The target is a DUF6973 domain-containing protein from Enterobacterales: MALEEHYEDYKNLSKQITESEKVFFVNDPYSIPIIHSAAQEASNETKRLFGINGHNDLSDAFRHCYFAAMLSRNLGYYDALDYLNAHESSPNNPIREKRMDTQNNYIGADIGRTQKRNSELSAMCFQAAQGGKLALY

The starting binder is a nanobody, numbered sequentially along its chain: EVQLVESGGGLVQPGRSLTLSCAASGFTLPILAMGWYRQAPGKQRELVAAINRTKTFYADSVKGRFTISRDNAKNSIYLQMNSLRPEDTALYYCAAFVIDGLIIPSYWGQGTQVTVSS

Co-folded model of the target and the binder:
Amino acid sequence: MALEEHYEDYKNLSKQITESEKVFFVNDPYSIPIIHSAAQEASNETKRLFGINGHNDLSDAFRHCYFAAMLSRNLGYYDALDYLNAHESSPNNPIREKRMDTQNNYIGADIGRTQKRNSELSAMCFQAAQGGKLALY
Amino acid sequence: EVQLVESGGGLVQPGRSLTLSCAASGFTLPILAMGWYRQAPGKQRELVAAINRTKTFYADSVKGRFTISRDNAKNSIYLQMNSLRPEDTALYYCAAFVIDGLIIPSYWGQGTQVTVSS
């Protein structure tokens, strides 16, 4: 019972990770709970603001921005980008989606350098989304 | 059988302290990281503190008041919670993360309740 409930809580990490993600996690395991928590928060906030957790739409762009912002604040700008690039490195990742996600990850990582609390990072990413600053599919 | 068993929760007055403990057993792969999470009624689960061999992390809401520590010999982590506030009221969970091939399984305890109330 308890184990089944918790699988839903880490589904972004329950998928097969990339080889580059594995290297990142072996070298910096303390990041695992931080990334796990940020992924859950990004998903929850996206659903709160957009009503959905979409794919390749504006909600997806926001989710990447906000996720990257939290990672940049919590892990540091360069470590966050290293992880995010590792995450996007799957050979099965379509090139158009990879370009969109990478741009939004970069925008979010810059926002995270402000060191703001979650509500402010979310607001900044939402303003970027509404203002046409985030990459779309 | 993999188990994480939390203990140390309870009802305390604001300003008081508690120590939570989490004992891990039954793991066949090395535990790479552990953390304390909490979930208040009607809220999402949030990371409170995390620890590995060399680093610690704290959520801003608890920094300076809570301290995570690890006893590698006992495969256990602790959370010293000082200056407790009513907003710290939550079910506190211990989590452990391993790497198994190209997946990162997580394991969770059932939680220990902390209630901060006059």

The site has two main parts. A helical patch around target Tyr30, Ile32, Pro33 and His36 meets the binder's framework and all three CDRs. Beside it, CDR3 runs along the target loop containing Ile17 and reaches the helix carrying Lys22 and Phe25. All structures and binding changes here are computed, not measured.

## Trial 1: positions 103 and 104

With p.Ile103Pro and p.Ile104Phe in CDR3, predicted binding drops sharply. Binder Ile103 only grazes the target loop, while Ile104 rests against target Ile17 and Phe25. The variant has no reliable pose. Proline could distort the backbone, or phenylalanine could crowd the site.

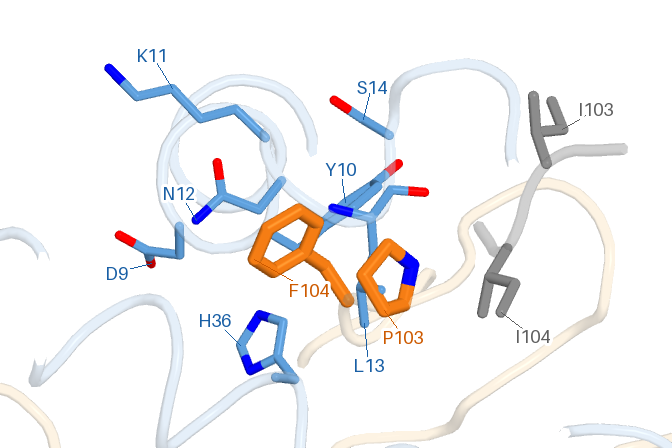
Mutations p.Ile103Pro and p.Ile104Phe are overlaid on the earlier pose, with old side chains gray, new ones orange, and target residues including Leu13, Ser14 and His36 blue. Here and below, any dashes link polar atoms that lie close in one sampled model; the text counts only contacts that most of the models share.

## Trial 2: positions 57 and 97

By the model's reckoning, the p.Phe57Tyr, p.Phe97Tyr variant binds far more weakly than the start. Binder Phe57 (CDR2) contacts target Tyr30, Ile34 and Asn74, and binder Phe97 (CDR3) covers target Ile32, Pro33 and His36. Burying an unpaired hydroxyl can be costly, but without a dependable pose neither mutation can be singled out.

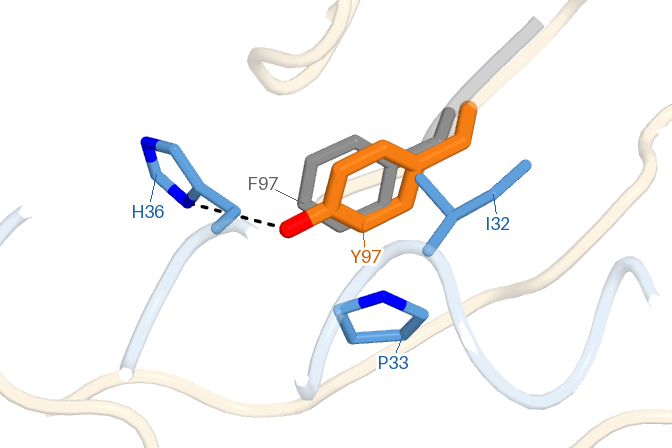
Mutation p.Phe97Tyr is shown with target Ile32, Pro33 and His36.

## Trial 3: positions 97 and 106

With p.Phe97Ser and p.Ser106Asn in place, modelled binding is much weaker. Serine removes the ring covering the helical patch, whereas binder Ser106 only brushes target Tyr7. The lost ring is the likelier cause, although the new pose is uncertain.

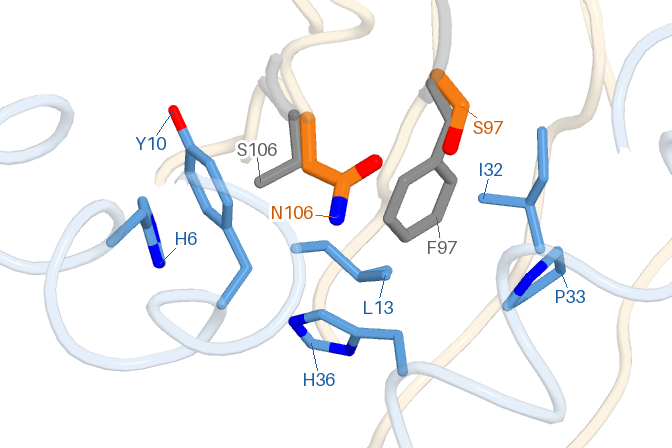
Mutations p.Phe97Ser and p.Ser106Asn are overlaid on the earlier pose near target Tyr10, Leu13, Pro33 and His36.

## Trial 4: positions 97 and 102

This trial pairs p.Phe97Tyr with p.Leu102Ile, and predicted binding drops. Binder Tyr97 keeps the ring's packing and adds a hydrogen bond to target His36. In CDR3, Ile102 retains leucine's backbone bond to target Ile17 and contact with Gln16, but loses its packing against Ile17, Glu19 and Lys22. That loss probably outweighs the new bond.

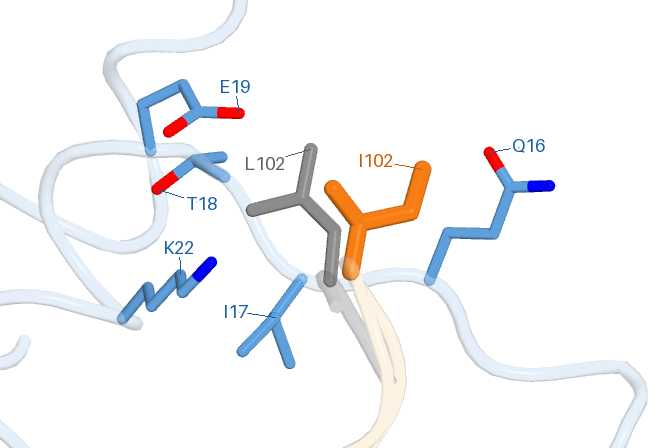
Mutation p.Leu102Ile is shown with target Gln16, Ile17, Glu19 and Lys22.

## Trial 5: positions 97 and 103

The model rates the p.Phe97Thr, p.Ile103Tyr variant a far weaker binder and cannot place it confidently. Threonine is probably too small to replace the ring over target Pro33. However, tyrosine also adds bulk where binder Ile103 only skims the loop, so the effects cannot be separated.

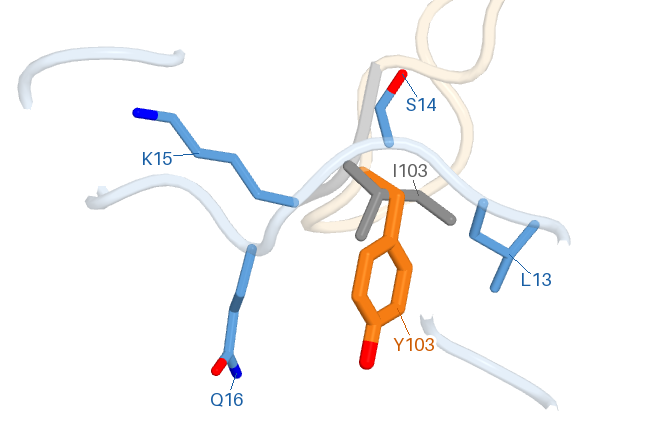
Mutation p.Ile103Tyr is shown with target Leu13 through Gln16.

## Trial 6: positions 32 and 57

With p.Leu32Phe and p.Phe57His, computed binding is weaker than for the start. In CDR1, Phe32 keeps target Pro29 but trades Ile32 for Val26, which binder Ile99 now touches too. Binder His57 keeps phenylalanine's partners but is more polar. Either change could weaken the hydrophobic packing.

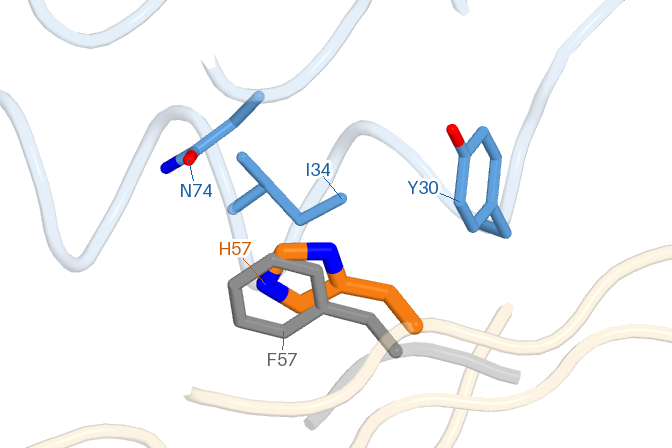
Mutation p.Phe57His is shown with target Tyr30, Ile34 and Asn74.

## Trial 7: position 106

Trying p.Ser106Arg alone makes predicted binding fall steeply. This CDR3 serine hardly touches target Tyr7, so lost contacts do not explain the result. There may be no room for a long, charged side chain, though no trustworthy pose confirms that.

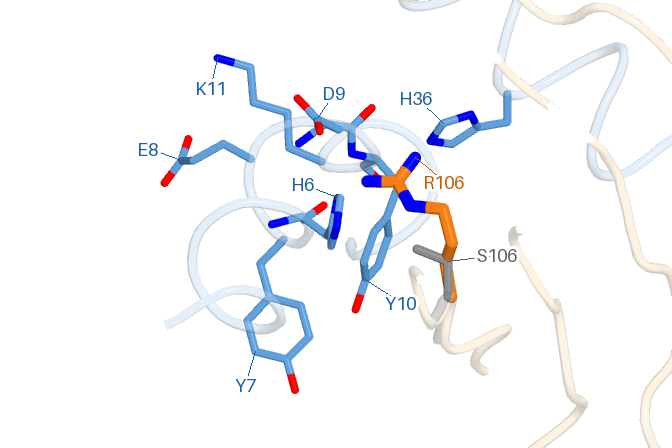
Mutation p.Ser106Arg is overlaid on the earlier pose near target His6 through Lys11 and His36.

## Trial 8: position 102

By the model's reckoning, p.Leu102Ile alone gives a weaker binder. As in trial 4, the backbone bond survives while packing against target Ile17, Glu19 and Lys22 disappears. Isoleucine branches closer to the backbone than leucine, so shape seems to matter here beyond hydrophobicity.

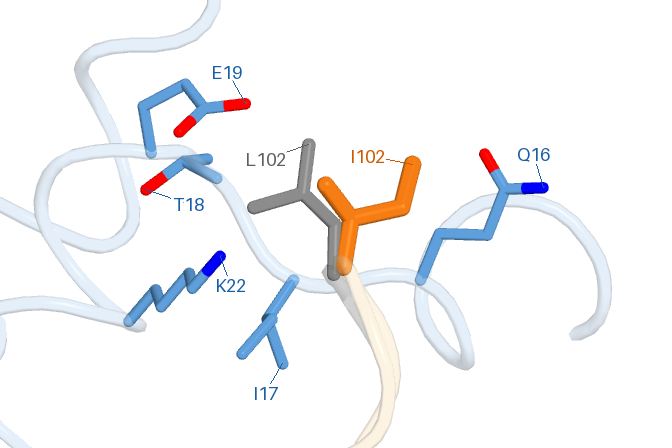
Mutation p.Leu102Ile is shown with target Gln16 through Glu19 and Lys22.

## Trial 9: positions 32 and 57

With p.Leu32Arg and p.Phe57Leu in place, binding is predicted to be far weaker. Arginine puts a charge where leucine meets nonpolar target Pro29 and Ile32, and binder position 57 loses its ring beside target Tyr30. Either could hurt, but the new contacts are unresolved.

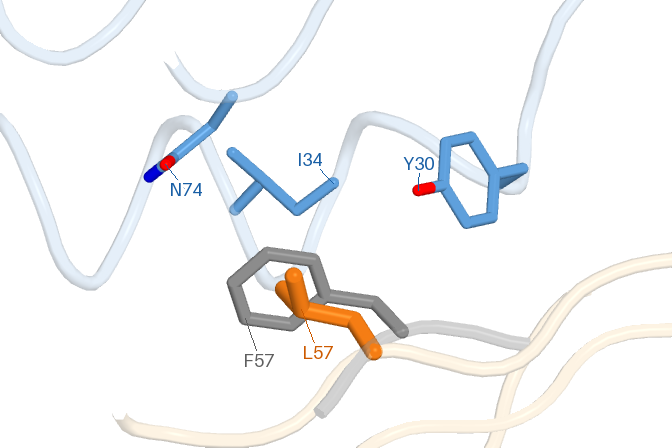
Mutation p.Phe57Leu is shown with target Tyr30, Ile34 and Asn74.

## Trial 10: positions 55 and 102

Next come p.Lys55Thr and p.Leu102Val, and modelled binding drops sharply. Threonine cannot reproduce the salt bridge from CDR2 Lys55 to target Asp28, and valine may fall short of target Glu19 and Lys22. Both readings rest on the old contacts, since no convincing pose emerges.

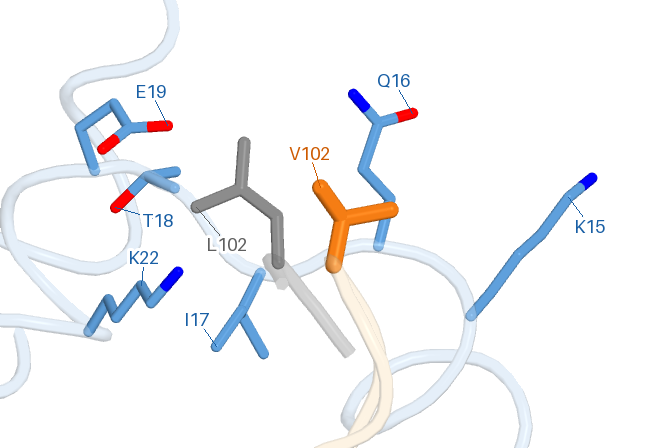
Mutation p.Leu102Val is shown with target Ile17, Glu19 and Lys22.

## Trial 11: positions 57 and 102

The p.Phe57Trp, p.Leu102Val variant is a much weaker binder in the model, with no settled pose. Valine again shortens the side chain facing target Lys22, while tryptophan may be too large for the space by target Tyr30 and Ile34.

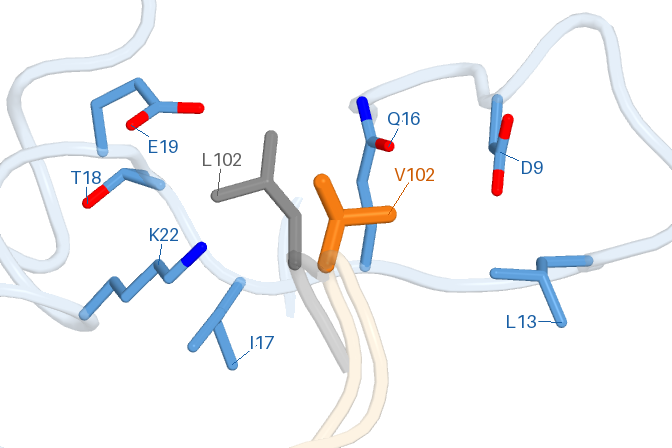
Mutation p.Leu102Val is shown with target Gln16, Ile17, Glu19 and Lys22.

## Trial 12: positions 32 and 52

With p.Leu32Trp and p.Asn52Val, expected binding is far weaker. Tryptophan adds bulk by target Pro29 and Ile32, and valine replaces a polar CDR2 residue against target Tyr30. Crowding is plausible, but the pose is too uncertain to tell.

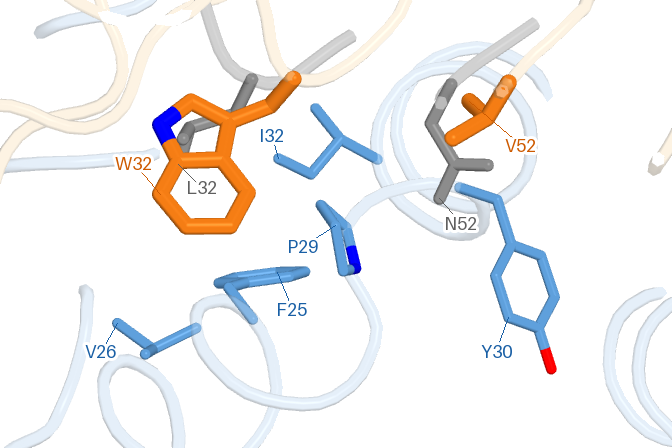
Mutations p.Leu32Trp and p.Asn52Val are shown with target Pro29, Tyr30 and Ile32.

## Trial 13: position 104

Trying p.Ile104Leu alone makes predicted binding rise. Leucine keeps target Ile17 and Phe25, reaches Ile32, and gains a backbone-to-backbone hydrogen bond with Lys15. Moving the branch outward probably lets CDR3 sit better along the loop, even though binder Leu32 loses target Pro29 and binder Leu102 loses target Gln16. This becomes the best design so far.

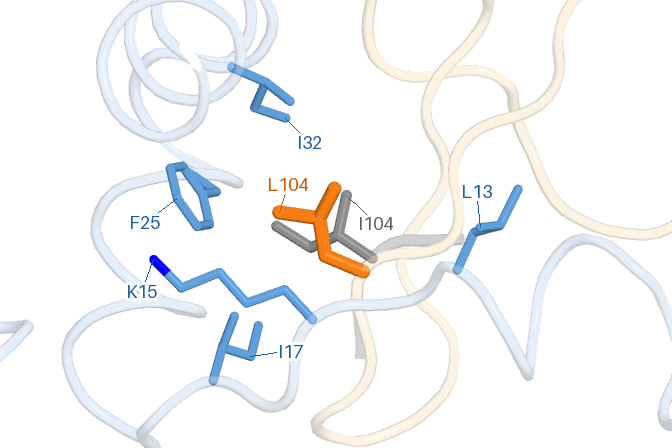
Mutation p.Ile104Leu is shown with target Lys15, Ile17, Phe25 and Ile32.

## Trial 14: positions 32 and 104

By the model's reckoning, the p.Leu32Arg, p.Leu104Tyr variant binds far more weakly than the best design so far. Both leucines contact target Ile32, and this nonpolar area may tolerate a charge or a large polar ring poorly. The variant cannot be placed reliably, and both leucines stay.

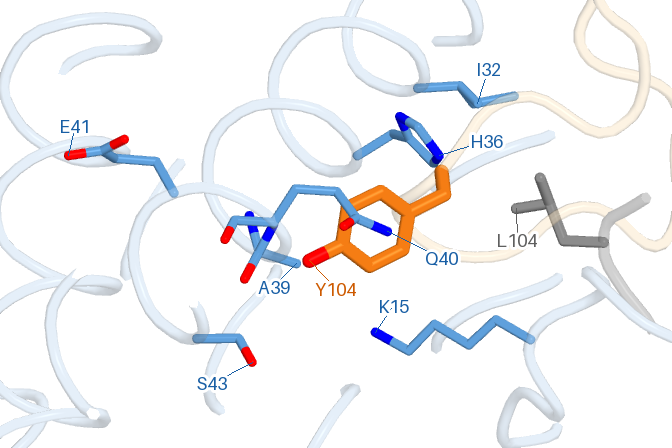
Mutation p.Leu104Tyr is overlaid on the earlier pose near target Lys15, Ile32 and His36.

## Trial 15: positions 52 and 97

With p.Asn52Ser and p.Phe97Tyr in place, predicted binding is stronger than for the best design so far. Binder Ser52 keeps target Tyr30 and adds Pro29. Binder Tyr97 keeps its packing and hydrogen-bonds to target His36, which binder Trp108 no longer touches. The hydroxyl may help, but it also appears in weaker variants (trials 2 and 4) and is never tested alone. Both mutations carry forward.

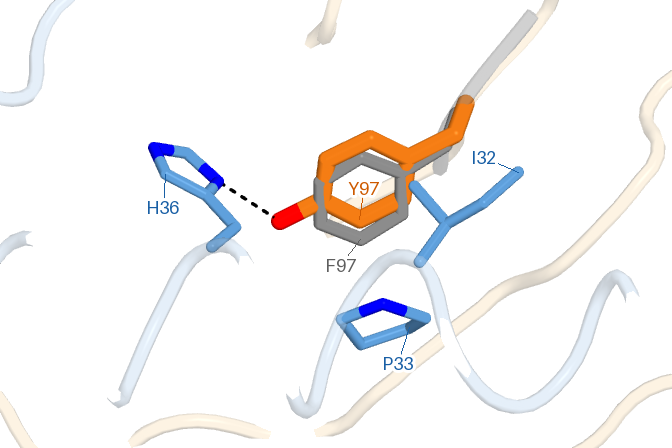
Mutation p.Phe97Tyr is shown with target Ile32, Pro33 and His36.

## Trial 16: positions 53 and 105

This trial pairs p.Arg53Glu with p.Pro105Lys, and modelled binding rises. CDR2 position 53 has no lasting target contact either way, and CDR3 position 105 still only grazes target Leu13 and Ser14, so their contacts do not explain it. Binder Ile99 gains packing against target Ile17 and Phe25, perhaps because removing proline lets CDR3 adjust. Both mutations are kept.

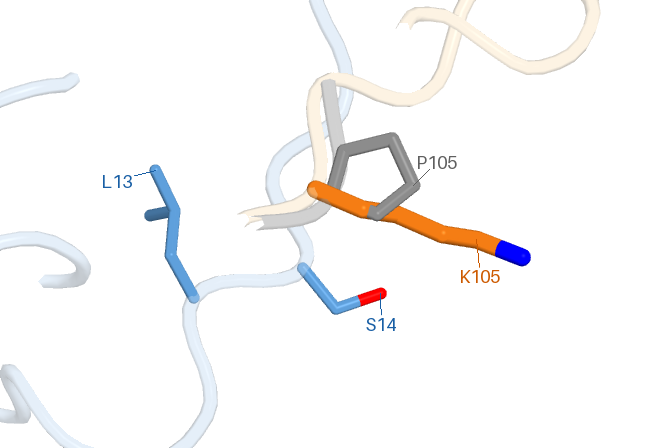
Mutation p.Pro105Lys is shown with target Leu13 and Ser14.

## Trial 17: positions 50 and 102

The model rates the p.Ala50Trp, p.Leu102Arg variant far weaker than the best design so far. In CDR2, Trp50 adds target Tyr30 to alanine's Pro33 contact, while binder Arg102 forms a salt bridge with target Glu19 but loses Lys22. Elsewhere, binder Tyr37, Lys55 and Phe57 lose their respective links to target Pro33, Asp28 and Asn74. The bulky tryptophan may wedge that face apart, though arginine could contribute.

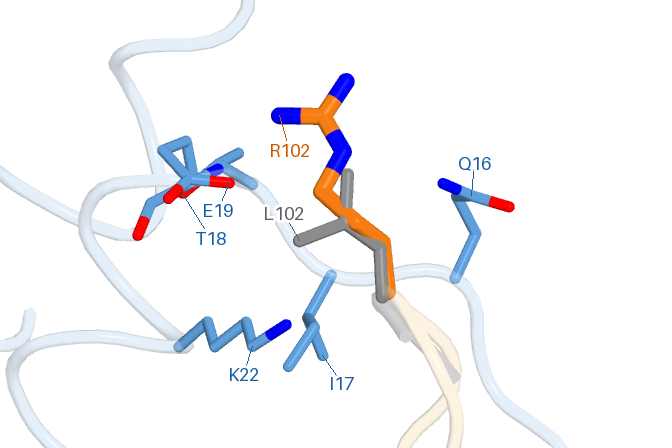
Mutation p.Leu102Arg is shown with target Ile17, Glu19 and Lys22.

## What the predictions favor

The overall best comes from trial 16 and carries p.Asn52Ser, p.Arg53Glu, p.Phe97Tyr, p.Ile104Leu and p.Pro105Lys: EVQLVESGGGLVQPGRSLTLSCAASGFTLPILAMGWYRQAPGKQRELVAAISETKTFYADSVKGRFTISRDNAKNSIYLQMNSLRPEDTALYYCAAYVIDGLILKSYWGQGTQVTVSS

Its interface is confidently modelled, and its predicted binding is far stronger than the start's.

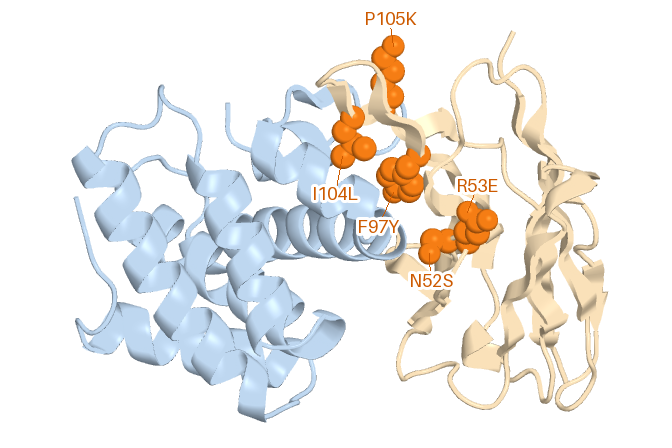
The final complex shows the target in pale blue and the binder in pale orange, with side chains that differ from the start as orange spheres.

Along the target loop, the predictions favor a CDR3 whose backbone at 102, 104 and 106 pairs with target Ile17, Lys15 and Leu13. Leucine beats isoleucine at both 102 and 104, and serine beats arginine at 106, each in a single-mutation comparison. Binder Ile99 adds hydrophobic packing nearby.

On the helical patch, they favor binder Tyr97 over target Pro33 and His36, binder Phe57 against target Tyr30 and Ile34, and binder Leu32 against target Ile32, with small residues at 50 and 52. Binder Lys55, Tyr37 and Gln44 supply polar links to target Asp28, the Pro33 backbone and Asn44.

They disfavor small polar residues at binder position 97, bulk or charge at 32, rings at 50 or 104, and replacing Phe57, although those warnings all come from paired mutations. Overall, they favor closely fitting side chains that leave the backbone pairing and polar links intact.